Side-chain swaps in a minibinder against a DUF2250 protein

The target is a DUF2250 domain-containing protein from Thermoplasmatales: MEDAEIKKKLAMDHQMLMVLEHFQLAKLDYAKNVKIYTSIPQENVEIYIERLYSMELLEKYSGSSVKRTQAKLKKTNEVHKHHTYYELTNKGHYILKDMTEKEYIKYLQVECLKLLVLKRLRKENREKCAKLYDMGLMDKNYEPTSMGLAVVDLARRRQIKIL

The starting binder, our first incumbent, has 68 residues: MSKKVKEMIKVMEELLKEASPANARALYFLYLGHKKELEEIAKEEEIPEEAKEVLKEMEEAVKKASKQ

A model of the two together, with the target as the first chain:
């Protein structure tokens, strides 16, 4: 799978990206602890870990013991591990470095960003405005929310042309 | 505290007021953007605790909103 497709999948599923980012902090961790720190239900964490593993962003830790020097969020050393532990691959590290708000804006699309700025376009694009409302970027009157304006502001600061 | 950091705090505080399941994805990417900007500023000046606290509040708001 190409890096651009991986980044697209992560931008479209922020919870999967949250799970991946957790491993940058933790270094070495297992699904139940990821659930504790991300607040994502464990069954969903396990699905995300499997997807991240299949995309080669995570790898399984093969050691028999786990120390606090290896697993940064661990309270005590574990002489014999009782969980399947994972860690970032080199690919996982550089994909995370590339995951910025630009990736979200890229997959939101410039046409949607234009609707947040140009009121005159909204009447002819009500289906996209409804999608922006569902995403919390517009209110019920199809006016931009503070969240929508912040997305536009960040896009401008990143030199993404809207107009 | 620089004018840039003050404005970032104000923006983050406004976003916290609007956090919801619908905008959790947008909030997460805005959190990432502000976090990275603060990390770059930290290379040149000391980041006040107020900015670190608001950034942490944004992260927690994303987690709460994402539980839906």
């Amino acid at each position: 799978m190409e890096d651009a497709e991986i980044k697209k999948k992560l931008a479209m599923d922020h919870q999967m990206l949250m799970v991946l980012e957790h491993f940058q902090l933790a270094k070495l961790d297992y699904a139940k602890n990821v659930k504790i720190y991300t607040s994502i239900p464990q069954e969903n964490v396990e699905i995300y870990i499997e997807r991240l593993y299949s995309m080669e962003l995570l790898e399984k830790y093969s050691g028999s013991s786990v120390k606090r020097t290896q697993a940064k969020l661990k309270k005590t050393n574990e002489v014999h591990k009782h969980h399947t532990y994972y860690e970032l691959t080199n690919k996982g590290h550089y994909i995370l470095k590339d995951m910025t708000e630009k990736e979200y804006i890229k997959y939101l699309q410039v046409e949607c960003l234009k609707l947040l700025v140009l009121k005159r376009l909204r009447k002819e694009n009500r289906e996209k405005c409804a999608k922006l409302y569902d995403m919390g970027l517009m209110d019920k009157n199809y006016e931009p929310t503070s969240m929508g304006l912040a997305v536009v502001d960040l896009a401008r600061r990143r030199q993404i042309k809207i107009l | 505290m620089s004018k840039k950091v003050k404005e970032m705090i104000k923006v983050m505080e406004e976003l916290l007021k609007e956090a919801s399941p619908a905008n959790a994805r947008a909030l997460y990417f805005l959190y990432l953007g502000h976090k990275k900007e603060l990390e770059e500023i930290a290379k040149e000046e000391e980041i006040p605790e107020e900015a670190k606290e608001v950034l942490k509040e944004m992260e927690e708001a994303v987690k709460k909103a994402s539980k839906q």

The site is mostly helical. The binder's second helix lies across target Leu17, Met18, Tyr104, Met147 and Leu154, with target Arg157 and Arg158 near its far end. Its first helix also meets target Met147, and its third reaches target Gln15 and Tyr37. All structures and outcomes here are model predictions, and experiments might show otherwise.

What would you expect p.Asn23Leu with p.Lys63Ser to do to binding? The binder's loop residue Asn23 rests against target Gly136 and Met147, while Lys63, in helix 3, touches target Thr38 and hydrogen-bonds to the backbone of target Tyr37. The prediction is much weaker binding. The candidate finds no reliable placement, and we cannot tell which swap is responsible.

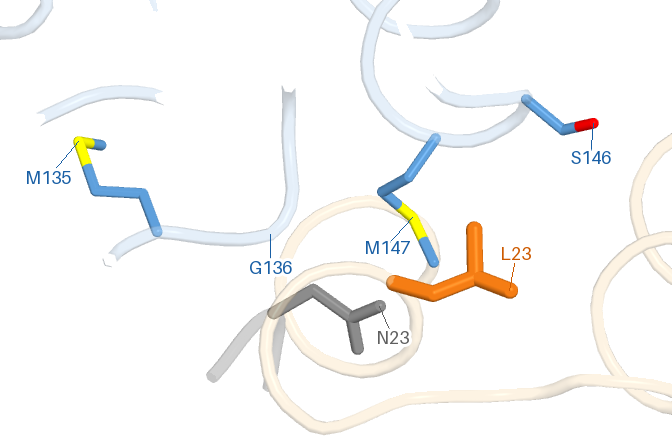
The p.Asn23Leu swap, overlaid on the earlier pose near target Gly136 and Met147, with the old side chain gray, the new one orange and target residues blue. Only one of the repeated predictions is pictured each time, with dashes for its possible hydrogen bonds; some don't hold up in repeat predictions, and the text doesn't count them.

How should p.Leu16Ile with p.Ala22Lys rank against the incumbent? Leu16, in helix 1, has no steady target contact, and loop residue Ala22 only grazes target Asp134, Met135 and Gly136. It ranks higher in predicted binding and becomes the incumbent. Lys22 hydrogen-bonds to target Tyr133 and lies against it and Asp134. Its longer reach may help, although Ile16, still without steady contact, could contribute through the fold.

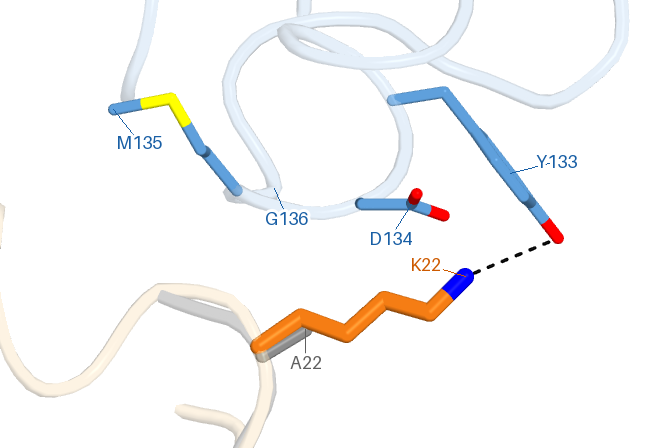
The p.Ala22Lys swap beside target Tyr133 and Asp134.

How would you judge the effect of p.Glu18His with p.Ala26Ile on affinity? Glu18, in helix 1, hydrogen-bonds to target Ser146 and the backbone of Ser146 and Met147; Ala26, in helix 2, sits against target Tyr104 and Met147. Computed affinity falls sharply. His18 touches target Ser146 without those bonds, Ile26 trades target Met147 for Leu137, and binder Ser66 loses its bond to target Gln15. Lost bonding and crowding are both plausible causes.

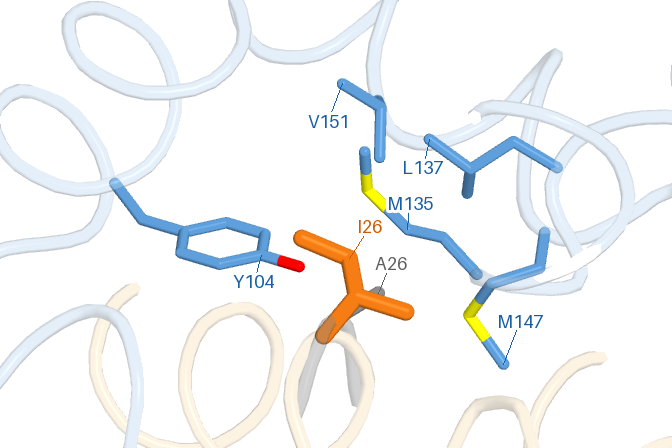
The p.Ala26Ile swap among target Tyr104, Leu137 and Met147.

Does p.Arg25Tyr with p.Lys67Ser make a better binder? Arg25, in helix 2, bonds to the backbone of target Met12 and touches target His14 and Tyr104; Lys67, in helix 3, touches target Ser39. No, it is predicted to be poorer. Tyr25 reaches target Leu17 but gives up the Met12 bond, while Ser67 bonds through its backbone to target Ser39. Binder Lys63 also loses its bond to target Tyr37, so the losses may outweigh the gains.

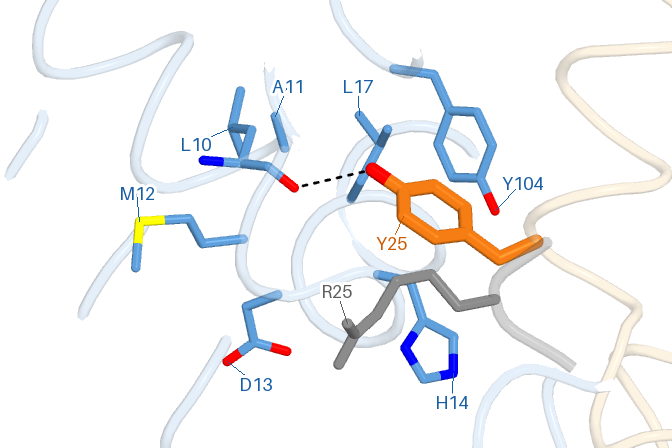
The p.Arg25Tyr swap near target Met12, His14, Leu17 and Tyr104.

What happens if we go with p.Lys22Leu, replacing the loop lysine that bonds to target Tyr133? Modelled binding gets weaker. Leucine only brushes the target from Tyr133 to Gly136, apparently surrendering the hydrogen bond without gaining close packing in return.

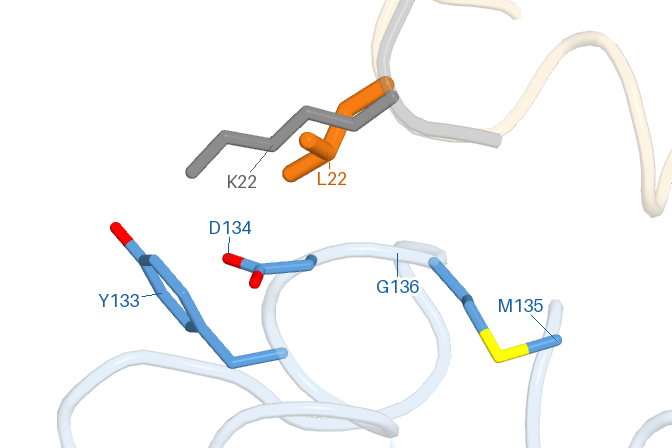
The p.Lys22Leu swap beside target Tyr133 through Gly136.

And what would you expect from p.Lys22Trp, at that same contact with target Tyr133 and Asp134? Binding is predicted to weaken greatly. Tryptophan bonds to the backbone of target Tyr133 and touches Gly136, but the binder shifts and its Arg25 loses the bond to target Met12. The large ring seems to fit only at the expense of contacts elsewhere.

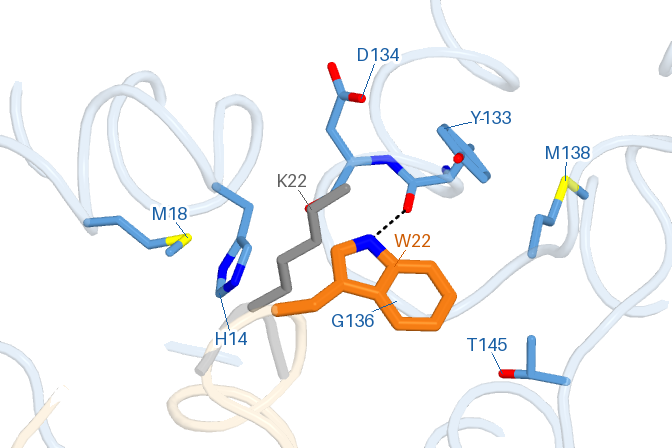
The p.Lys22Trp swap near target Tyr133 and Gly136, with the old binder overlaid on the new pose.

Where should p.Ala26Gln with p.Val62Ile rank? Ala26 meets target Tyr104 and Met147, and Val62, in helix 3, meets target Met18. The prediction puts it far below the incumbent. Gln26 bonds to target Tyr104 and adds Met135 and Leu137 as neighbours, while Ile62 keeps its partner. However, binder Lys22 and Lys67 lose their packing against target Tyr133 and Ser39, respectively. Position 26 may have little room, though neither larger residue is tested alone.

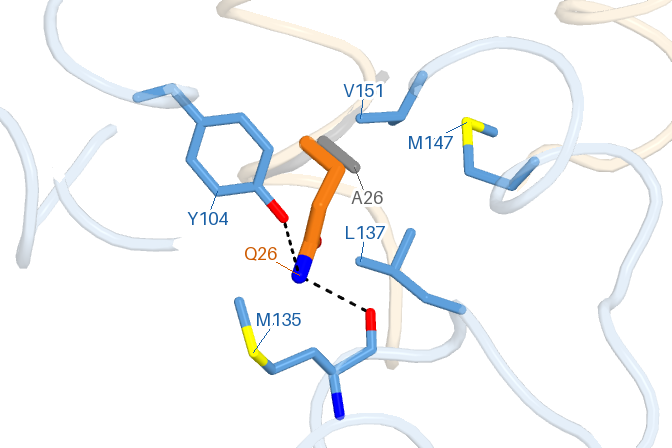
The p.Ala26Gln swap among target Tyr104, Met135, Leu137 and Met147.

What is the effect on affinity of p.Asn23Glu with p.Ser66His? Asn23 touches target Gly136 and Met147, and Ser66, in helix 3, hydrogen-bonds to target His14 and Gln15. Predicted affinity drops steeply, and no trustworthy complex emerges. Either a new charge in the loop or a ring replacing a small hydroxyl could be disruptive.

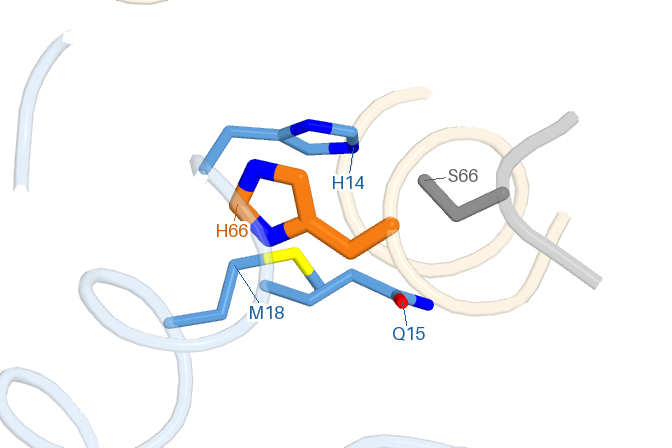
The p.Ser66His swap, overlaid on the earlier pose near target His14, Gln15 and Met18.

Is the candidate with p.Ala24Asn and p.Leu30Phe the better binder? Both sit in helix 2, where Ala24 skims target His14 and Leu30 nestles among target Met147, Ala150, Val151 and Leu154. No, it is computed to be far poorer, with no dependable pose. Phenylalanine may be too bulky for that nonpolar patch, though Asn24, a weak helix former, could share the blame.

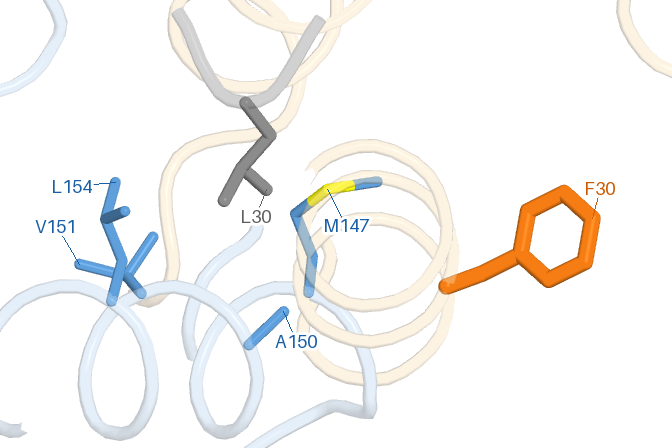
The p.Leu30Phe swap, overlaid on the earlier pose near target Met147, Ala150, Val151 and Leu154.

What happens with p.Tyr28Met, which removes a helix 2 ring lying against target His14, Leu17 and Met18? Predicted binding becomes much weaker, and the binder's placement is uncertain. This swap stands alone, so we can infer that a flexible methionine poorly replaces tyrosine's broad, rigid surface.

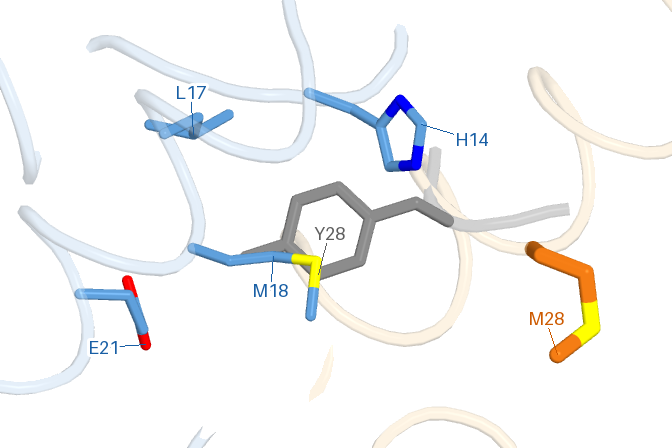
The p.Tyr28Met swap, overlaid on the earlier pose near target His14, Leu17, Met18 and Glu21.

What do you expect of p.Leu30Gln with p.Lys63Gln? Leu30 occupies the patch around target Val151, and Lys63 contacts target Tyr37 and Thr38. Modelled binding weakens severely, leaving no convincing arrangement. Burying a polar amide among nonpolar side chains is probably costly, but losing Lys63 may matter too.

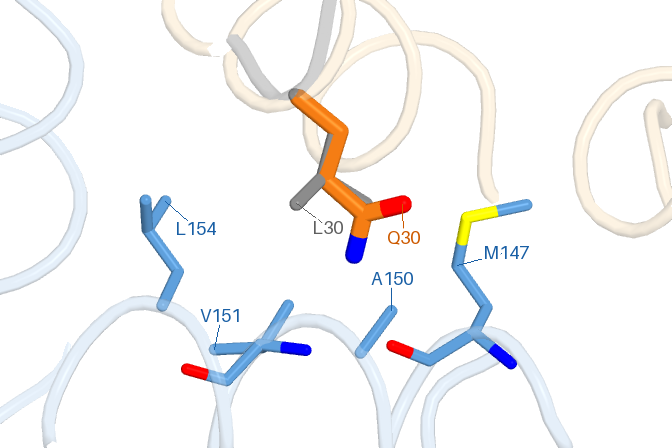
The p.Leu30Gln swap, overlaid on the earlier pose near target Met147, Val151 and Leu154.

How should we rank p.Glu37Asp, which shortens the helix 2 acid that forms a salt bridge with target Arg157? It comes above the incumbent in predicted binding and replaces it. Asp37 pairs with both target Arg157 and Arg158, and the backbone of binder Gly33 gains a hydrogen bond to Arg158. The charge is unchanged, so the benefit likely comes from where the shorter side chain holds it.

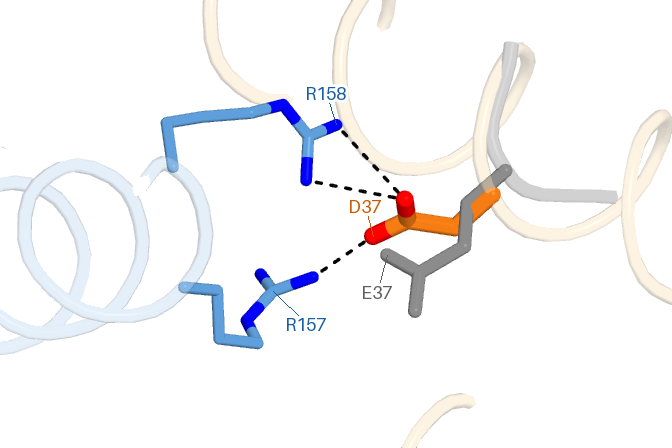
The p.Glu37Asp swap beside target Arg157 and Arg158.

How does affinity respond to p.Glu18Ser with p.Asp37Glu? In this incumbent, Glu18 only grazes target Ser146 and Met147, while Asp37 engages both target arginines. Computed affinity decreases. Ser18 remains marginal, Glu37 reaches only target Arg157, and binder Gly33 loses its bond. Despite gains elsewhere, including a salt bridge from binder Lys35 to target Glu21, the result fits a preference for aspartate.

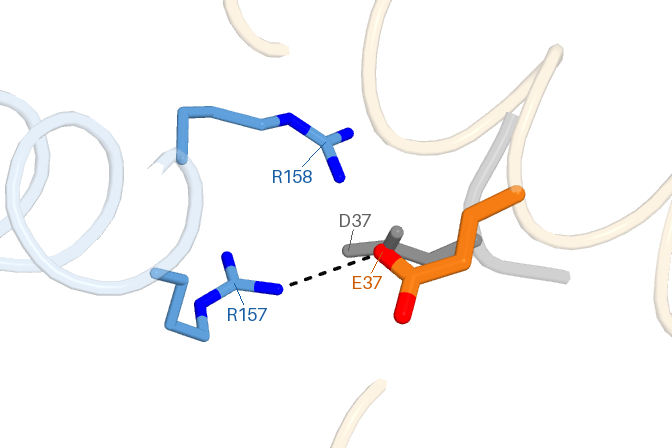
The p.Asp37Glu swap beside target Arg157 and Arg158.

Do p.Lys22Ile and p.Lys67Ser give a better binder? Lys22 bonds to target Tyr133, and Lys67 now scarcely reaches target Ser39. Yes, binding is predicted to improve, and both swaps enter the incumbent. Ile22 settles against target Met135, Ser67 stays peripheral, and binder Asn23 loses contact with target Gly136. Isoleucine's branching may allow packing that leucine misses, but we cannot credit either swap separately.

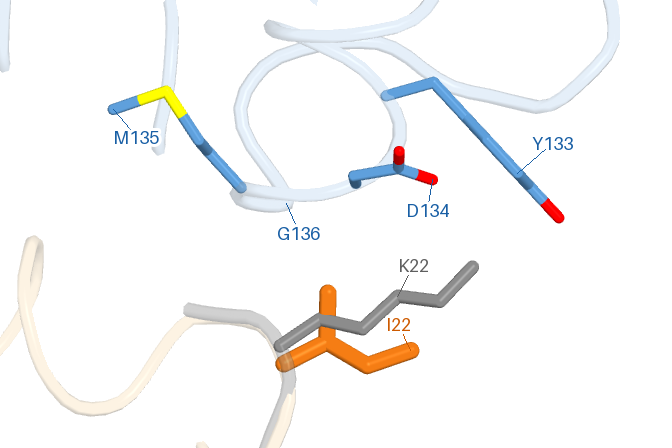
The p.Lys22Ile swap beside target Tyr133 and Met135.

What happens if we take p.Phe29Trp with p.His34Glu, both in helix 2? Phe29 lies among target Ala11, Leu17, Met99 and Tyr104, and His34 brushes target Arg157. Predicted binding is roughly unchanged, so the incumbent stays. Trp29 bonds to the backbone of target Ala11 and extends to Thr100 and Glu101, while Glu34 pairs with target Arg157. Binder Ala26 loses target Tyr104, but the contacts do not clearly explain why the additions bring no gain.

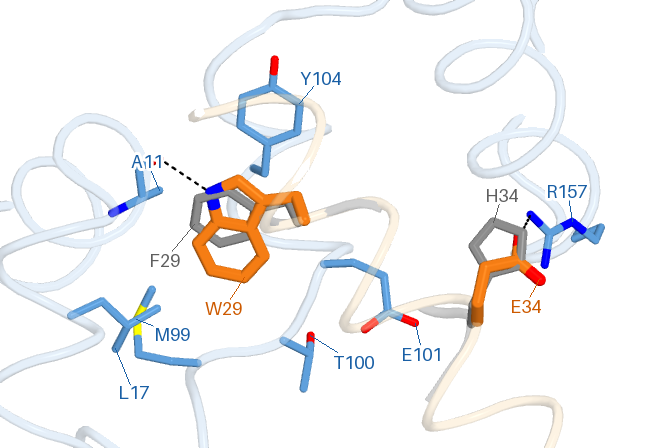
The p.Phe29Trp and p.His34Glu swaps near target Ala11, Met99, Tyr104 and Arg157.

What would you expect p.Leu30Ile with p.His34Tyr to do? Leu30 spans the target patch from Met147 to Leu154, and His34 is at the fringe of target Arg157. The prediction is weaker binding. Ile30 keeps most of the patch but misses target Leu154, and Tyr34 merely skims target Asp153 and Arg157. The incomplete packing is a plausible cause.

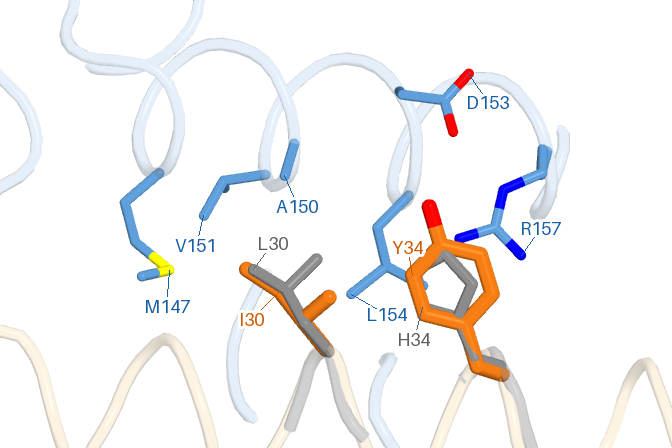
The p.Leu30Ile and p.His34Tyr swaps near target Val151, Asp153, Leu154 and Arg157.

Where would you rank p.Glu7Met with p.Ile22Lys? Glu7, in helix 1, has no steady target contact, and Ile22 touches target Met135. Predicted binding is about level, and the incumbent remains. Met7 finds no steady partner, Lys22 recovers its bond to target Tyr133, and binder Asn23 regains target Gly136. Unless Met7 masks a difference, lysine and isoleucine seem comparable here, so Ser67 may have contributed to the earlier gain.

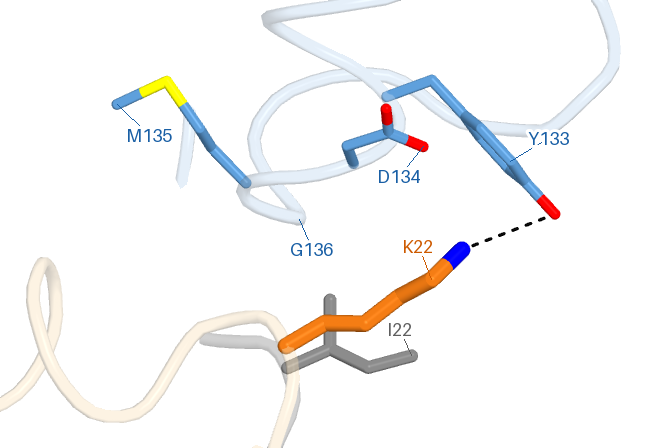
The p.Ile22Lys swap beside target Tyr133 and Met135.

How would you assess the effect of p.Leu30Lys with p.Leu32Met on affinity? Leu30 fills its nonpolar patch, while Leu32, on the same helix, lightly touches target Leu17, Glu21, Met99 and Glu101. Modelled affinity falls greatly, with no credible pose to inspect. Burying lysine's charge is the likelier problem, although Met32 is not tested separately.

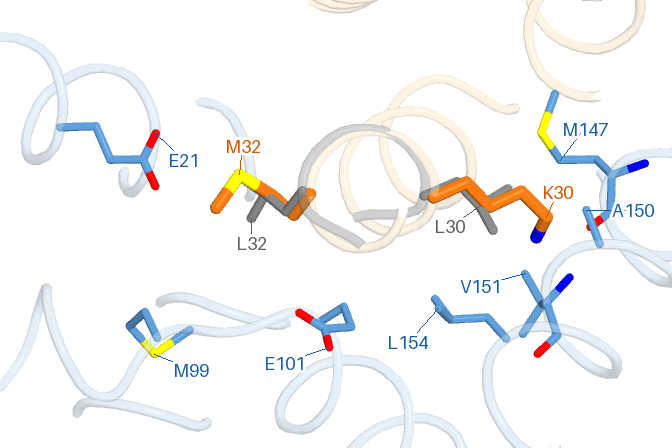
The p.Leu30Lys and p.Leu32Met swaps, overlaid on the earlier pose near target Glu21, Met99, Met147 and Leu154.

The best design overall carries p.Leu16Ile, p.Ala22Ile, p.Glu37Asp and p.Lys67Ser. It has a confidently modelled interface and is predicted to bind far better than the start: MSKKVKEMIKVMEELIKEASPINARALYFLYLGHKKDLEEIAKEEEIPEEAKEVLKEMEEAVKKASSQ

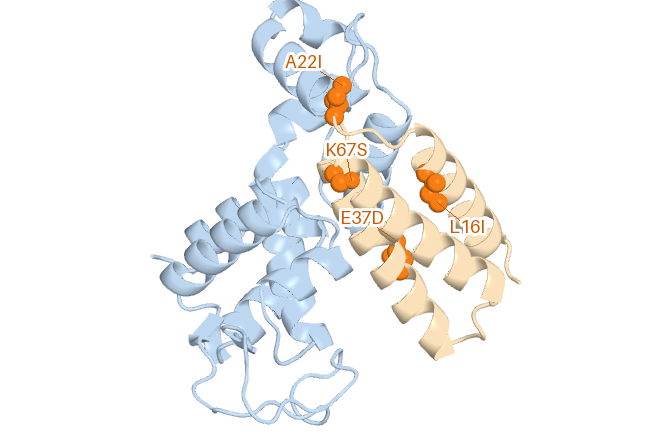
The final complex, with the target pale blue, the binder pale orange and side chains that differ from the start as orange spheres.

So what does this target want? The predictions favor an interface carried by the binder's second helix: Arg25 bonding to the target backbone, aromatic rings at 28 and 29 around target Leu17, leucine at 30 reaching from target Met147 to Leu154, and a short acid at 37 facing target Arg157 and Arg158. At binder position 22 they accept either isoleucine's packing or lysine's hydrogen bond, and disfavor leucine and especially tryptophan.

They also argue against trading binder Tyr28 for methionine. With less certainty, because those swaps come in pairs, they favor keeping binder Asn23, Lys63 and Ser66, leaving position 26 small, and avoiding a polar, charged, aromatic or differently branched side chain at position 30.